# Antibody side chains against an HPt domain-containing protein

The target, an HPt domain-containing protein from Parvularculaceae: MALIDVHHLNQYVAGDRALRDEILAIYEQQVETWAEVLNPMANDTAWRDAAHALKGASRGVGAWEIGQICEEAEGMIGPEASLDDRADALNRLRDVVRATINEVRRLRQS

The starting antibody Fv, numbered sequentially along each chain: VH: EVQLVESGGGLVQPGGSLRLSCAASGFPVSVLNMSWVRQAPGKGLEWVSVILNGGSTNYADSVKGRFTISRHNSKNTLYLQMNSLRAEDTAVYYCARDIWGNFVWGQGTTVTVSS VL: DIVMTQSPSFLSASVGDRVTITCRASQGIYPEVAWYQQKPGKAPKLLIYAAKNLKSGVPSRFSGSGSGTEFTLTISSLQPEDFATYYCQQTFDTSRLTFGQGTKLEIK

A model of the two together, with the target as the first chain:
Amino acid sequence: MALIDVHHLNQYVAGDRALRDEILAIYEQQVETWAEVLNPMANDTAWRDAAHALKGASRGVGAWEIGQICEEAEGMIGPEASLDDRADALNRLRDVVRATINEVRRLRQS
Amino acid sequence: EVQLVESGGGLVQPGGSLRLSCAASGFPVSVLNMSWVRQAPGKGLEWVSVILNGGSTNYADSVKGRFTISRHNSKNTLYLQMNSLRAEDTAVYYCARDIWGNFVWGQGTTVTVSS
Amino acid sequence: DIVMTQSPSFLSASVGDRVTITCRASQGIYPEVAWYQQKPGKAPKLLIYAAKNLKSGVPSRFSGSGSGTEFTLTISSLQPEDFATYYCQQTFDTSRLTFGQGTKLEIK
């Protein structure tokens, strides 16, 4: 299971290597920033919007697992959502994000 | 090198039309969000329109119904069709490429709407 | 629309000063703020994106921070080339971008 779907990413950038590297550099910074903002104590709007943004960027670069976790997190709003659900999603997300950042750095070096 | 070069500005009478072009190099226009932003003389920046990665478009209320954003992927060019122009549309028009808030701008093209 | 309120509108400072410009959003948007420098007759130049990330090639004397709805651009030691107008921009709603009104920074 690839942390970044390179085939998708290459299609996304229409084969442009310079654009690929620029997108990956920006994604690395974006994913770190959004991981900081995802806070189980945040109100529903803040939580949903943060998850939605990270989902979109992650699917753009082919980071499917992050995208899936963010889609699940995006729905953790309303009276049935709990701090435990959000905390569990965030824990899973942080592990995958850490691994994905390492893969992004590797791809930018190759 | 990434470059955006706007053209097509000029002097036009109220009610007239212009089509602005933004020639992109160094990246394909088809794969990113692209925007038009304008700046009236002595004023601040005002977003005008966006075309999203997937092709969806949106417009500022002040131009909706009069302006149309589009792109021609094989020419790597973004367009802004401006109809029913008004004096308040007088501005420098910039195109911009957006990668999740990391914007790159062209140098702008000037539109003057005056009788 | 997300309203970005920038202050001050005008700032006079000397070379070497520490300068801070503030932008307040009408709703929570952290970290989706960009900062721009614009000189007369030129296109805006991106300085900072995602509240705190320096654009490649931007001098390290520029920095950004923020939380919730309040965002700052800081120039730690003002240089002659920094006299310009500065704008904040929300990048939270990518389908309806909005800008602050601008801050004109002039040499004292």

All structures and binding effects here are computed, and only experiments could confirm them.

## Candidate 1

Q: Where is light-chain Y30H/E32D/K52R predicted to land relative to its parent, the starting design?

A: On par, so the parent stays. Light-chain H30 still meets target V37, and R52 keeps the salt bridge to target E36. The shorter light-chain D32 loses the hydrogen bond to target W34 and only grazes it, with no evident net cost.

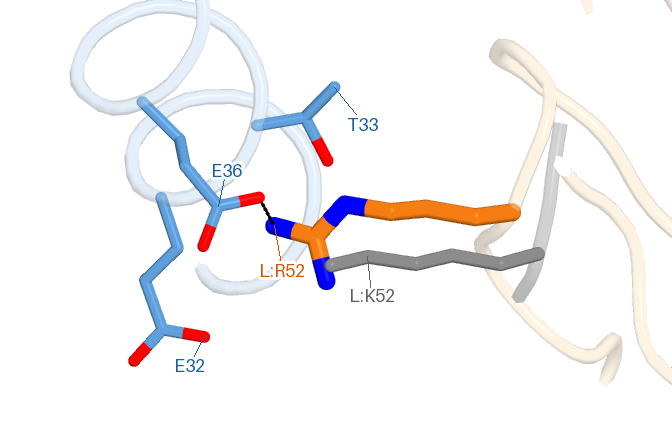
Light-chain K52R beside target E32, T33 and E36, with the old side chain gray, the new one orange and target residues blue. Throughout, dashed lines are the polar contacts of just the one model drawn; the text goes by what most predictions agree on, which may be fewer bonds.

## Candidate 2

Q: Is heavy-chain V31W with light-chain N53W predicted to bind more tightly than the parent?

A: No, far less tightly, and both are dropped. In the parent, heavy-chain V31 rests against target Y12 and light-chain N53 against target Q29. The candidate cannot be placed reliably. Either large ring could be crowding the interface, but their effects cannot be separated here.

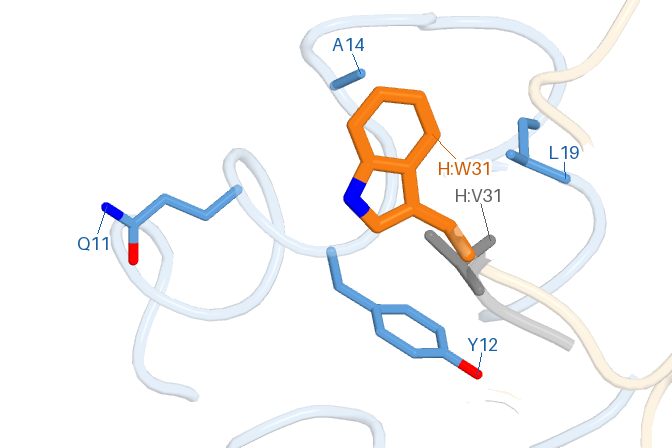
Heavy-chain V31W near target Q11, Y12, A14 and L19.

## Candidate 3

Q: Would you expect heavy-chain N53S with light-chain E32M/D93N to loosen the hold?

A: No, the predicted hold is about the same, and the parent stays. Light-chain M32 lies against target W34 without glutamate's hydrogen bond, suggesting that nonpolar contact can stand in for it. Heavy-chain 53 loses only a faint touch on target Y12, and light-chain 93 makes no lasting contact in either form.

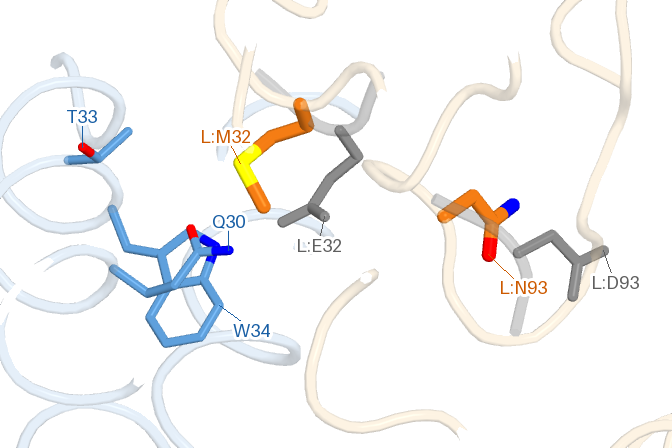
Light-chain E32M/D93N with target Q30, T33 and W34.

## Candidate 4

Q: Where does light-chain E32M/Y49H fall against the parent in predicted binding?

A: Above it, and it becomes the parent. Light-chain M32 again meets target W34. At light-chain framework position 49, tyrosine only brushed target I26 and Q29, whereas histidine sits against Q29 and hydrogen-bonds to both Q29 and Q30. Those bonds plausibly help, although Y49H is never tried alone.

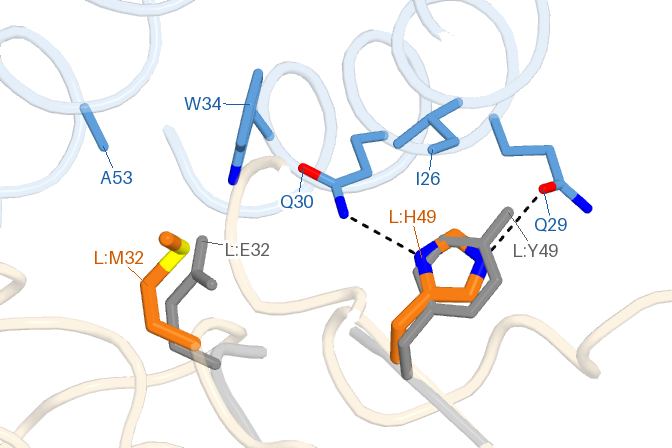
Light-chain E32M/Y49H with target I26, Q29, Q30, W34 and A53.

## Candidate 5

Q: Does light-chain Y30G/M32L/H49S bind more tightly than the parent in the prediction?

A: No, about as tightly, and it is set aside. Light-chain G30 gives up target V37, L32 trades target W34 for A53, and S49 loses the histidine's hydrogen bonds. A new hydrogen bond from light-chain K55 to target Q29 may compensate, but the contacts do not fully explain this tolerance.

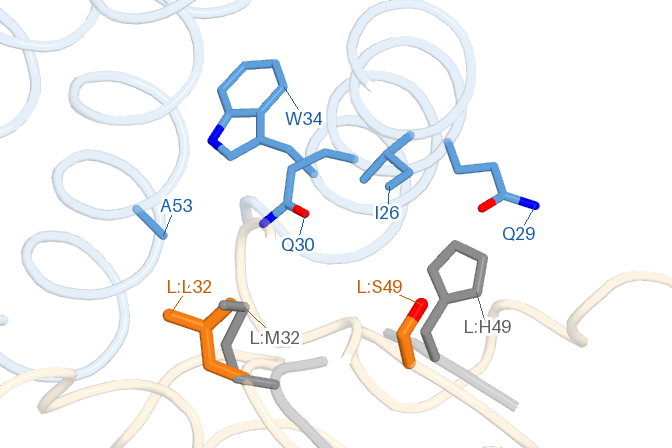
Light-chain M32L/H49S with target I26, Q29, Q30, W34 and A53.

## Candidate 6

Q: Should heavy-chain L32R/R97T be expected to weaken the grip?

A: Yes, the predicted grip is far weaker, so neither is kept. In the parent, heavy-chain L32 touches target L19 and R97 pairs with target E22. No dependable binding arrangement emerges for the candidate. Putting a charge beside a hydrophobic residue while removing a salt bridge could account for that.

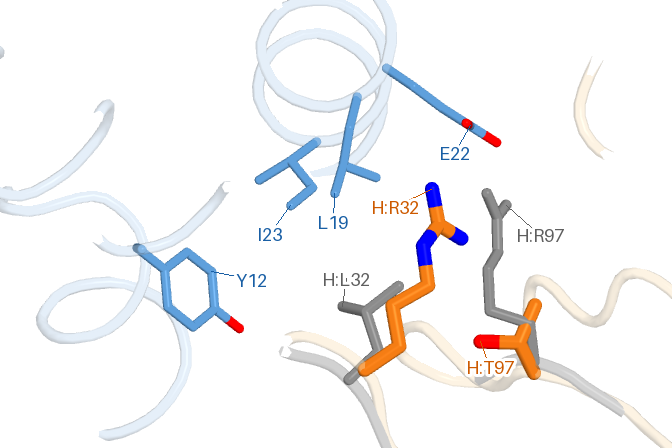
Heavy-chain L32R/R97T laid onto the parent's pose, with target Y12, L19, E22 and I23.

## Candidate 7

Q: How does heavy-chain V31W with light-chain P31V/H49Y compare with the parent in predicted binding?

A: Far above it, and all three carry forward. Where valine reached only target Y12, heavy-chain W31 nestles among L9, Y12, V13 and I23 and hydrogen-bonds to the backbone of target G60. Tryptophan suits such a spot, offering a broad nonpolar face and an NH donor.

The binder shifts, and the restored light-chain Y49 now lies along target A25, I26 and Q29 in place of the histidine's hydrogen bonds. Light-chain V31 only skims target T33, giving up proline's contacts with W34 and V37, and light-chain K52 loses its salt bridge to target E36.

W31 looks important, but the gain belongs to the combination. V31W also appeared in candidate 2, so its value may depend on the accompanying residues.

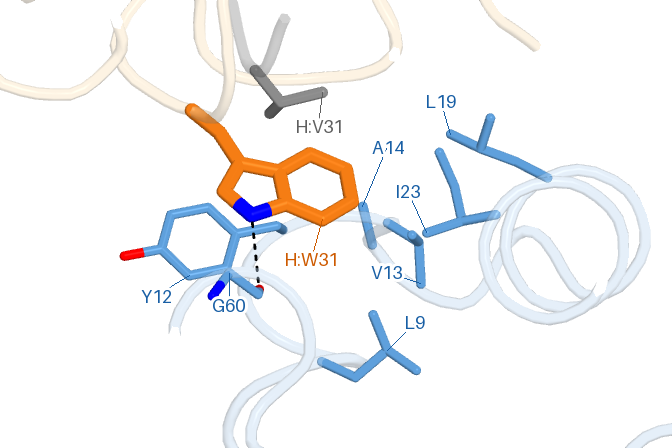
Heavy-chain V31W among target L9, Y12, V13, A14, L19, I23 and G60.

## Candidate 8

Q: Is light-chain M32Y/N53G modelled as a tighter binder than the parent?

A: No, a far weaker one, and the parent stays. Light-chain M32 had fitted against target T33 and W34, and N53 against target Q29. The candidate finds no convincing placement. A rigid ring may fit poorly where flexible methionine did, and glycine leaves no side chain for Q29.

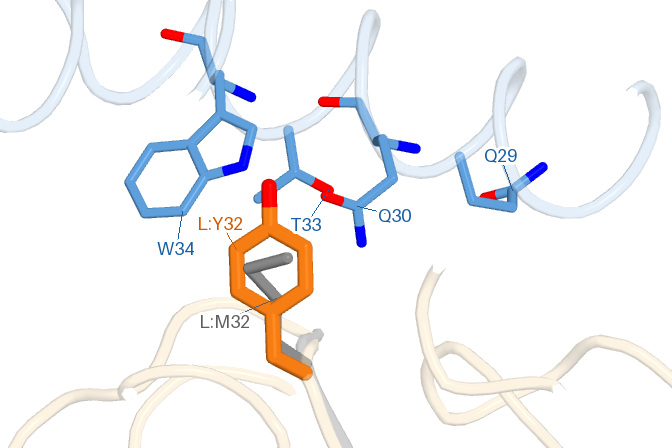
Light-chain M32Y laid onto the parent's pose, with target Q29, Q30, T33 and W34.

## Candidate 9

Q: Would you expect heavy-chain W31V/N33P/L52F to loosen the hold?

A: Yes, the predicted hold loosens greatly, and the candidate is dropped. Heavy-chain V31 retains only target Y12, losing L9, V13, I23 and the bond to G60. Heavy-chain 33 and 52 have no persistent target contact before or after. The missing tryptophan is the likeliest cause, though proline could also distort the loop.

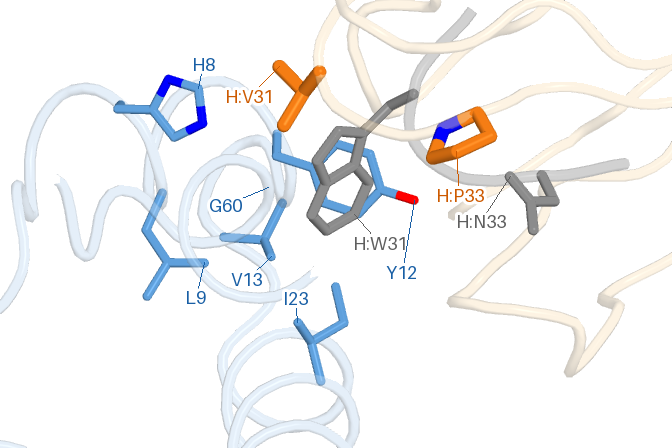
Heavy-chain W31V/N33P with target H8, L9, Y12, V13, I23 and G60.

## Candidate 10

Q: Where is heavy-chain P28T/N33D predicted to land relative to the parent?

A: Far below it, so neither is retained. Heavy-chain T28 keeps proline's contact with target Y12 and adds a backbone-to-backbone hydrogen bond, while position 33 stays off the target. The contacts do not explain the loss. An indirect effect on the loop carrying heavy-chain W31 is possible.

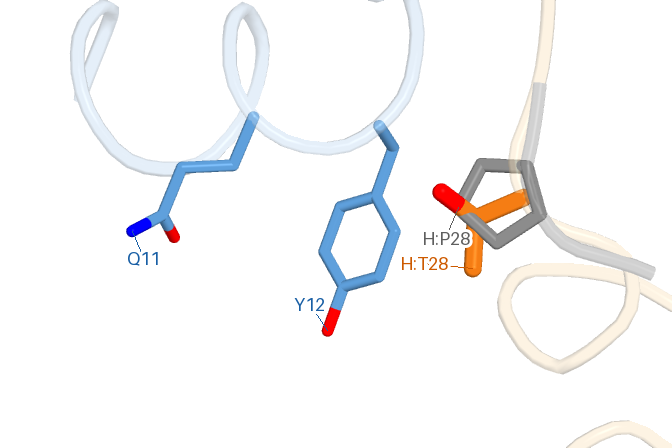
Heavy-chain P28T beside target Q11 and Y12.

## Candidate 11

Q: Is heavy-chain G54D/R97F predicted to bind more tightly than the parent?

A: Yes, more tightly, and it becomes the parent. Neither old residue holds the target, since heavy-chain R97 has by now lost its salt bridge to target E22. Heavy-chain D54 brushes target H52, and F97 brushes target L19. Replacing an idle charge near a hydrophobic surface may help, but such faint contacts leave the cause uncertain.

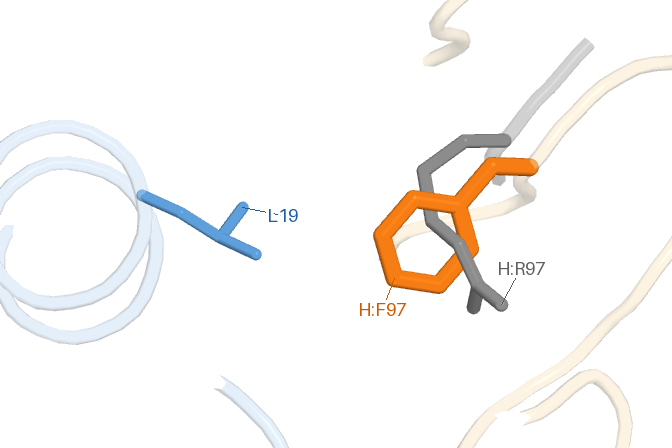
Heavy-chain R97F beside target L19.

## Candidate 12

Q: Should heavy-chain G26E/W31L be expected to weaken the grip?

A: Yes, the predicted loss is large, and the parent stays. Heavy-chain G26 lightly touched target Y12, V13 and L19, whereas glutamate brings a negative charge close to target D16, probably repelling it. Heavy-chain L31, like valine, reaches only target Y12 and cannot donate the bond to G60. New contacts from heavy-chain L32 and F97 to target I23 apparently do not make up for this.

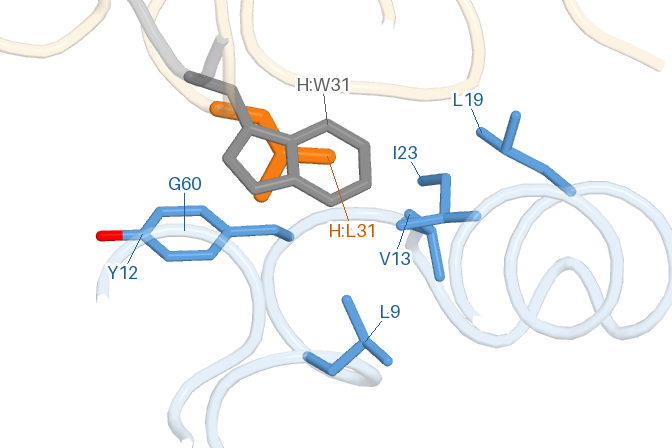
Heavy-chain W31L with target L9, Y12, V13, L19, I23 and G60.

## Candidate 13

Q: Where does heavy-chain I99F with light-chain N53A/F92Y fall against the parent in predicted binding?

A: Far below it, and all three are dropped. Heavy-chain F99 keeps target I23 but loses I26, and neighboring W100 loses target Y27 while gaining other contacts. Light-chain A53 still meets target Q29. Light-chain Y92 leaves target W34 to hydrogen-bond with D49. A disturbed hydrophobic fit may outweigh the new polar contacts.

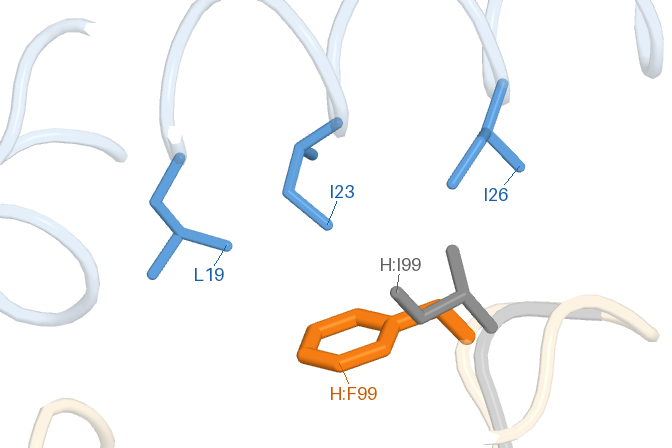
Heavy-chain I99F with target L19, I23 and I26.

## Candidate 14

Q: Does heavy-chain F27G/F97L with light-chain Y49N bind more tightly than the parent in the prediction?

A: No, far less tightly, so the parent stays. Light-chain N49 loses target A25 and I26 and only grazes Q29. Heavy-chain L97 no longer reaches target L19, and position 27 remains marginal. The binder shifts, and heavy-chain W31 loses target L9, V13 and its bond to G60. The removed rings may have supported the pose that seats W31.

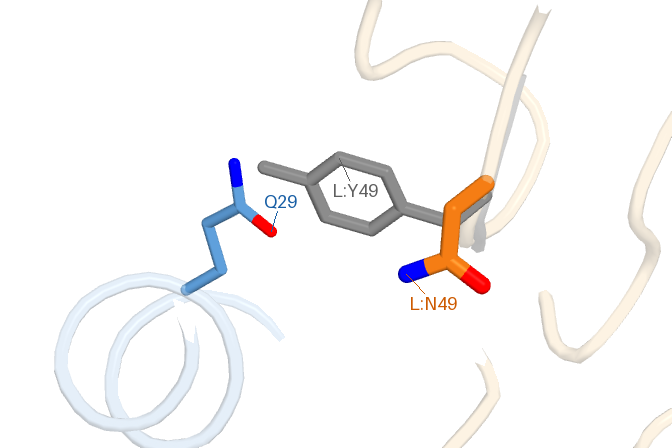
Light-chain Y49N beside target Q29, with the parent laid onto the new pose.

## Candidate 15

Q: Would you expect heavy-chain P28L with light-chain K55R to loosen the hold?

A: No, the predicted hold is about unchanged, and the parent stays. Light-chain R55 preserves the salt bridge to target E22. Heavy-chain L28 keeps target Y12 and adds the backbone hydrogen bond seen with threonine. Proline therefore seems dispensable, which casts suspicion on N33D in candidate 10 without clearing threonine.

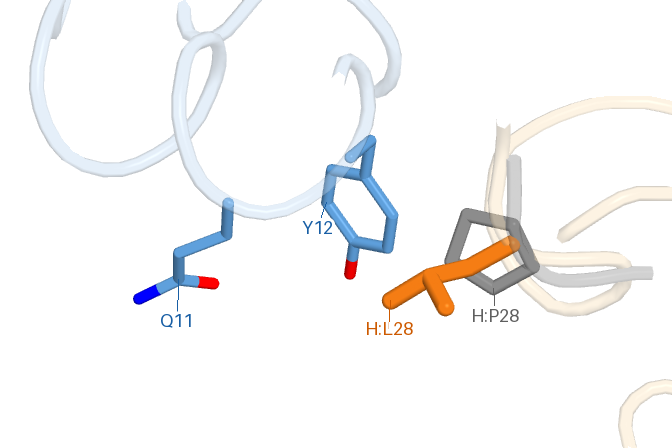
Heavy-chain P28L beside target Q11 and Y12.

## What the target wants

The best design is candidate 11, predicted to bind far better than the start. It carries heavy-chain V31W/G54D/R97F and light-chain P31V/E32M.

Its sequence: VH: EVQLVESGGGLVQPGGSLRLSCAASGFPVSWLNMSWVRQAPGKGLEWVSVILNDGSTNYADSVKGRFTISRHNSKNTLYLQMNSLRAEDTAVYYCAFDIWGNFVWGQGTTVTVSS VL: DIVMTQSPSFLSASVGDRVTITCRASQGIYVMVAWYQQKPGKAPKLLIYAAKNLKSGVPSRFSGSGSGTEFTLTISSLQPEDFATYYCQQTFDTSRLTFGQGTKLEIK

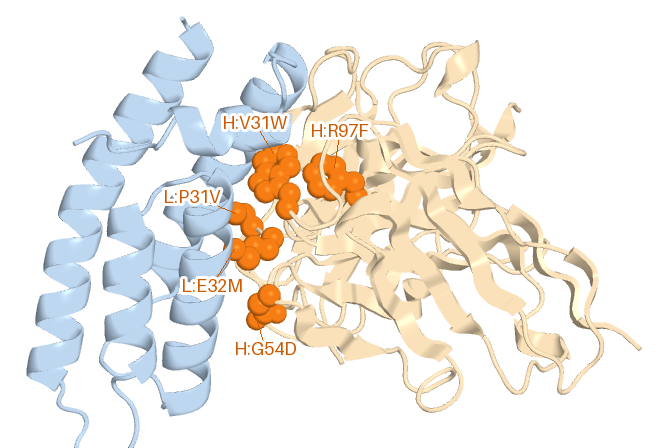
The final complex, with the target pale blue, the binder pale orange and side chains that differ from the start as orange spheres.

The predictions favor broad nonpolar contact with the target's helices. Tryptophan at heavy-chain 31 covers target L9, Y12, V13 and I23 and bonds to G60. Heavy-chain I99 supplies an aliphatic partner for target I23 and I26, and W100, never replaced, spreads its ring across target I26, Y27, Q30, A57 and V61.

On the light chain, the favored pose has tyrosine at 49 along target A25, I26 and Q29, a small polar N53 beside Q29, and flexible methionine at 32 against target T33 and W34. Light-chain F92 also meets W34, and Y30 covers target T33, E36 and V37. Either lysine or arginine at light-chain 55 pairs with target E22.

The predictions argue against shrinking heavy-chain W31, placing an acid near target D16 or a charge against target L19, and putting rings at heavy-chain 99 or light-chain 32. Candidates that alter heavy-chain N33 or light-chain N53 also fare poorly. Each warning comes from combined replacements, so individual blame remains an inference. An added hydrogen bond is no guarantee of better predicted binding.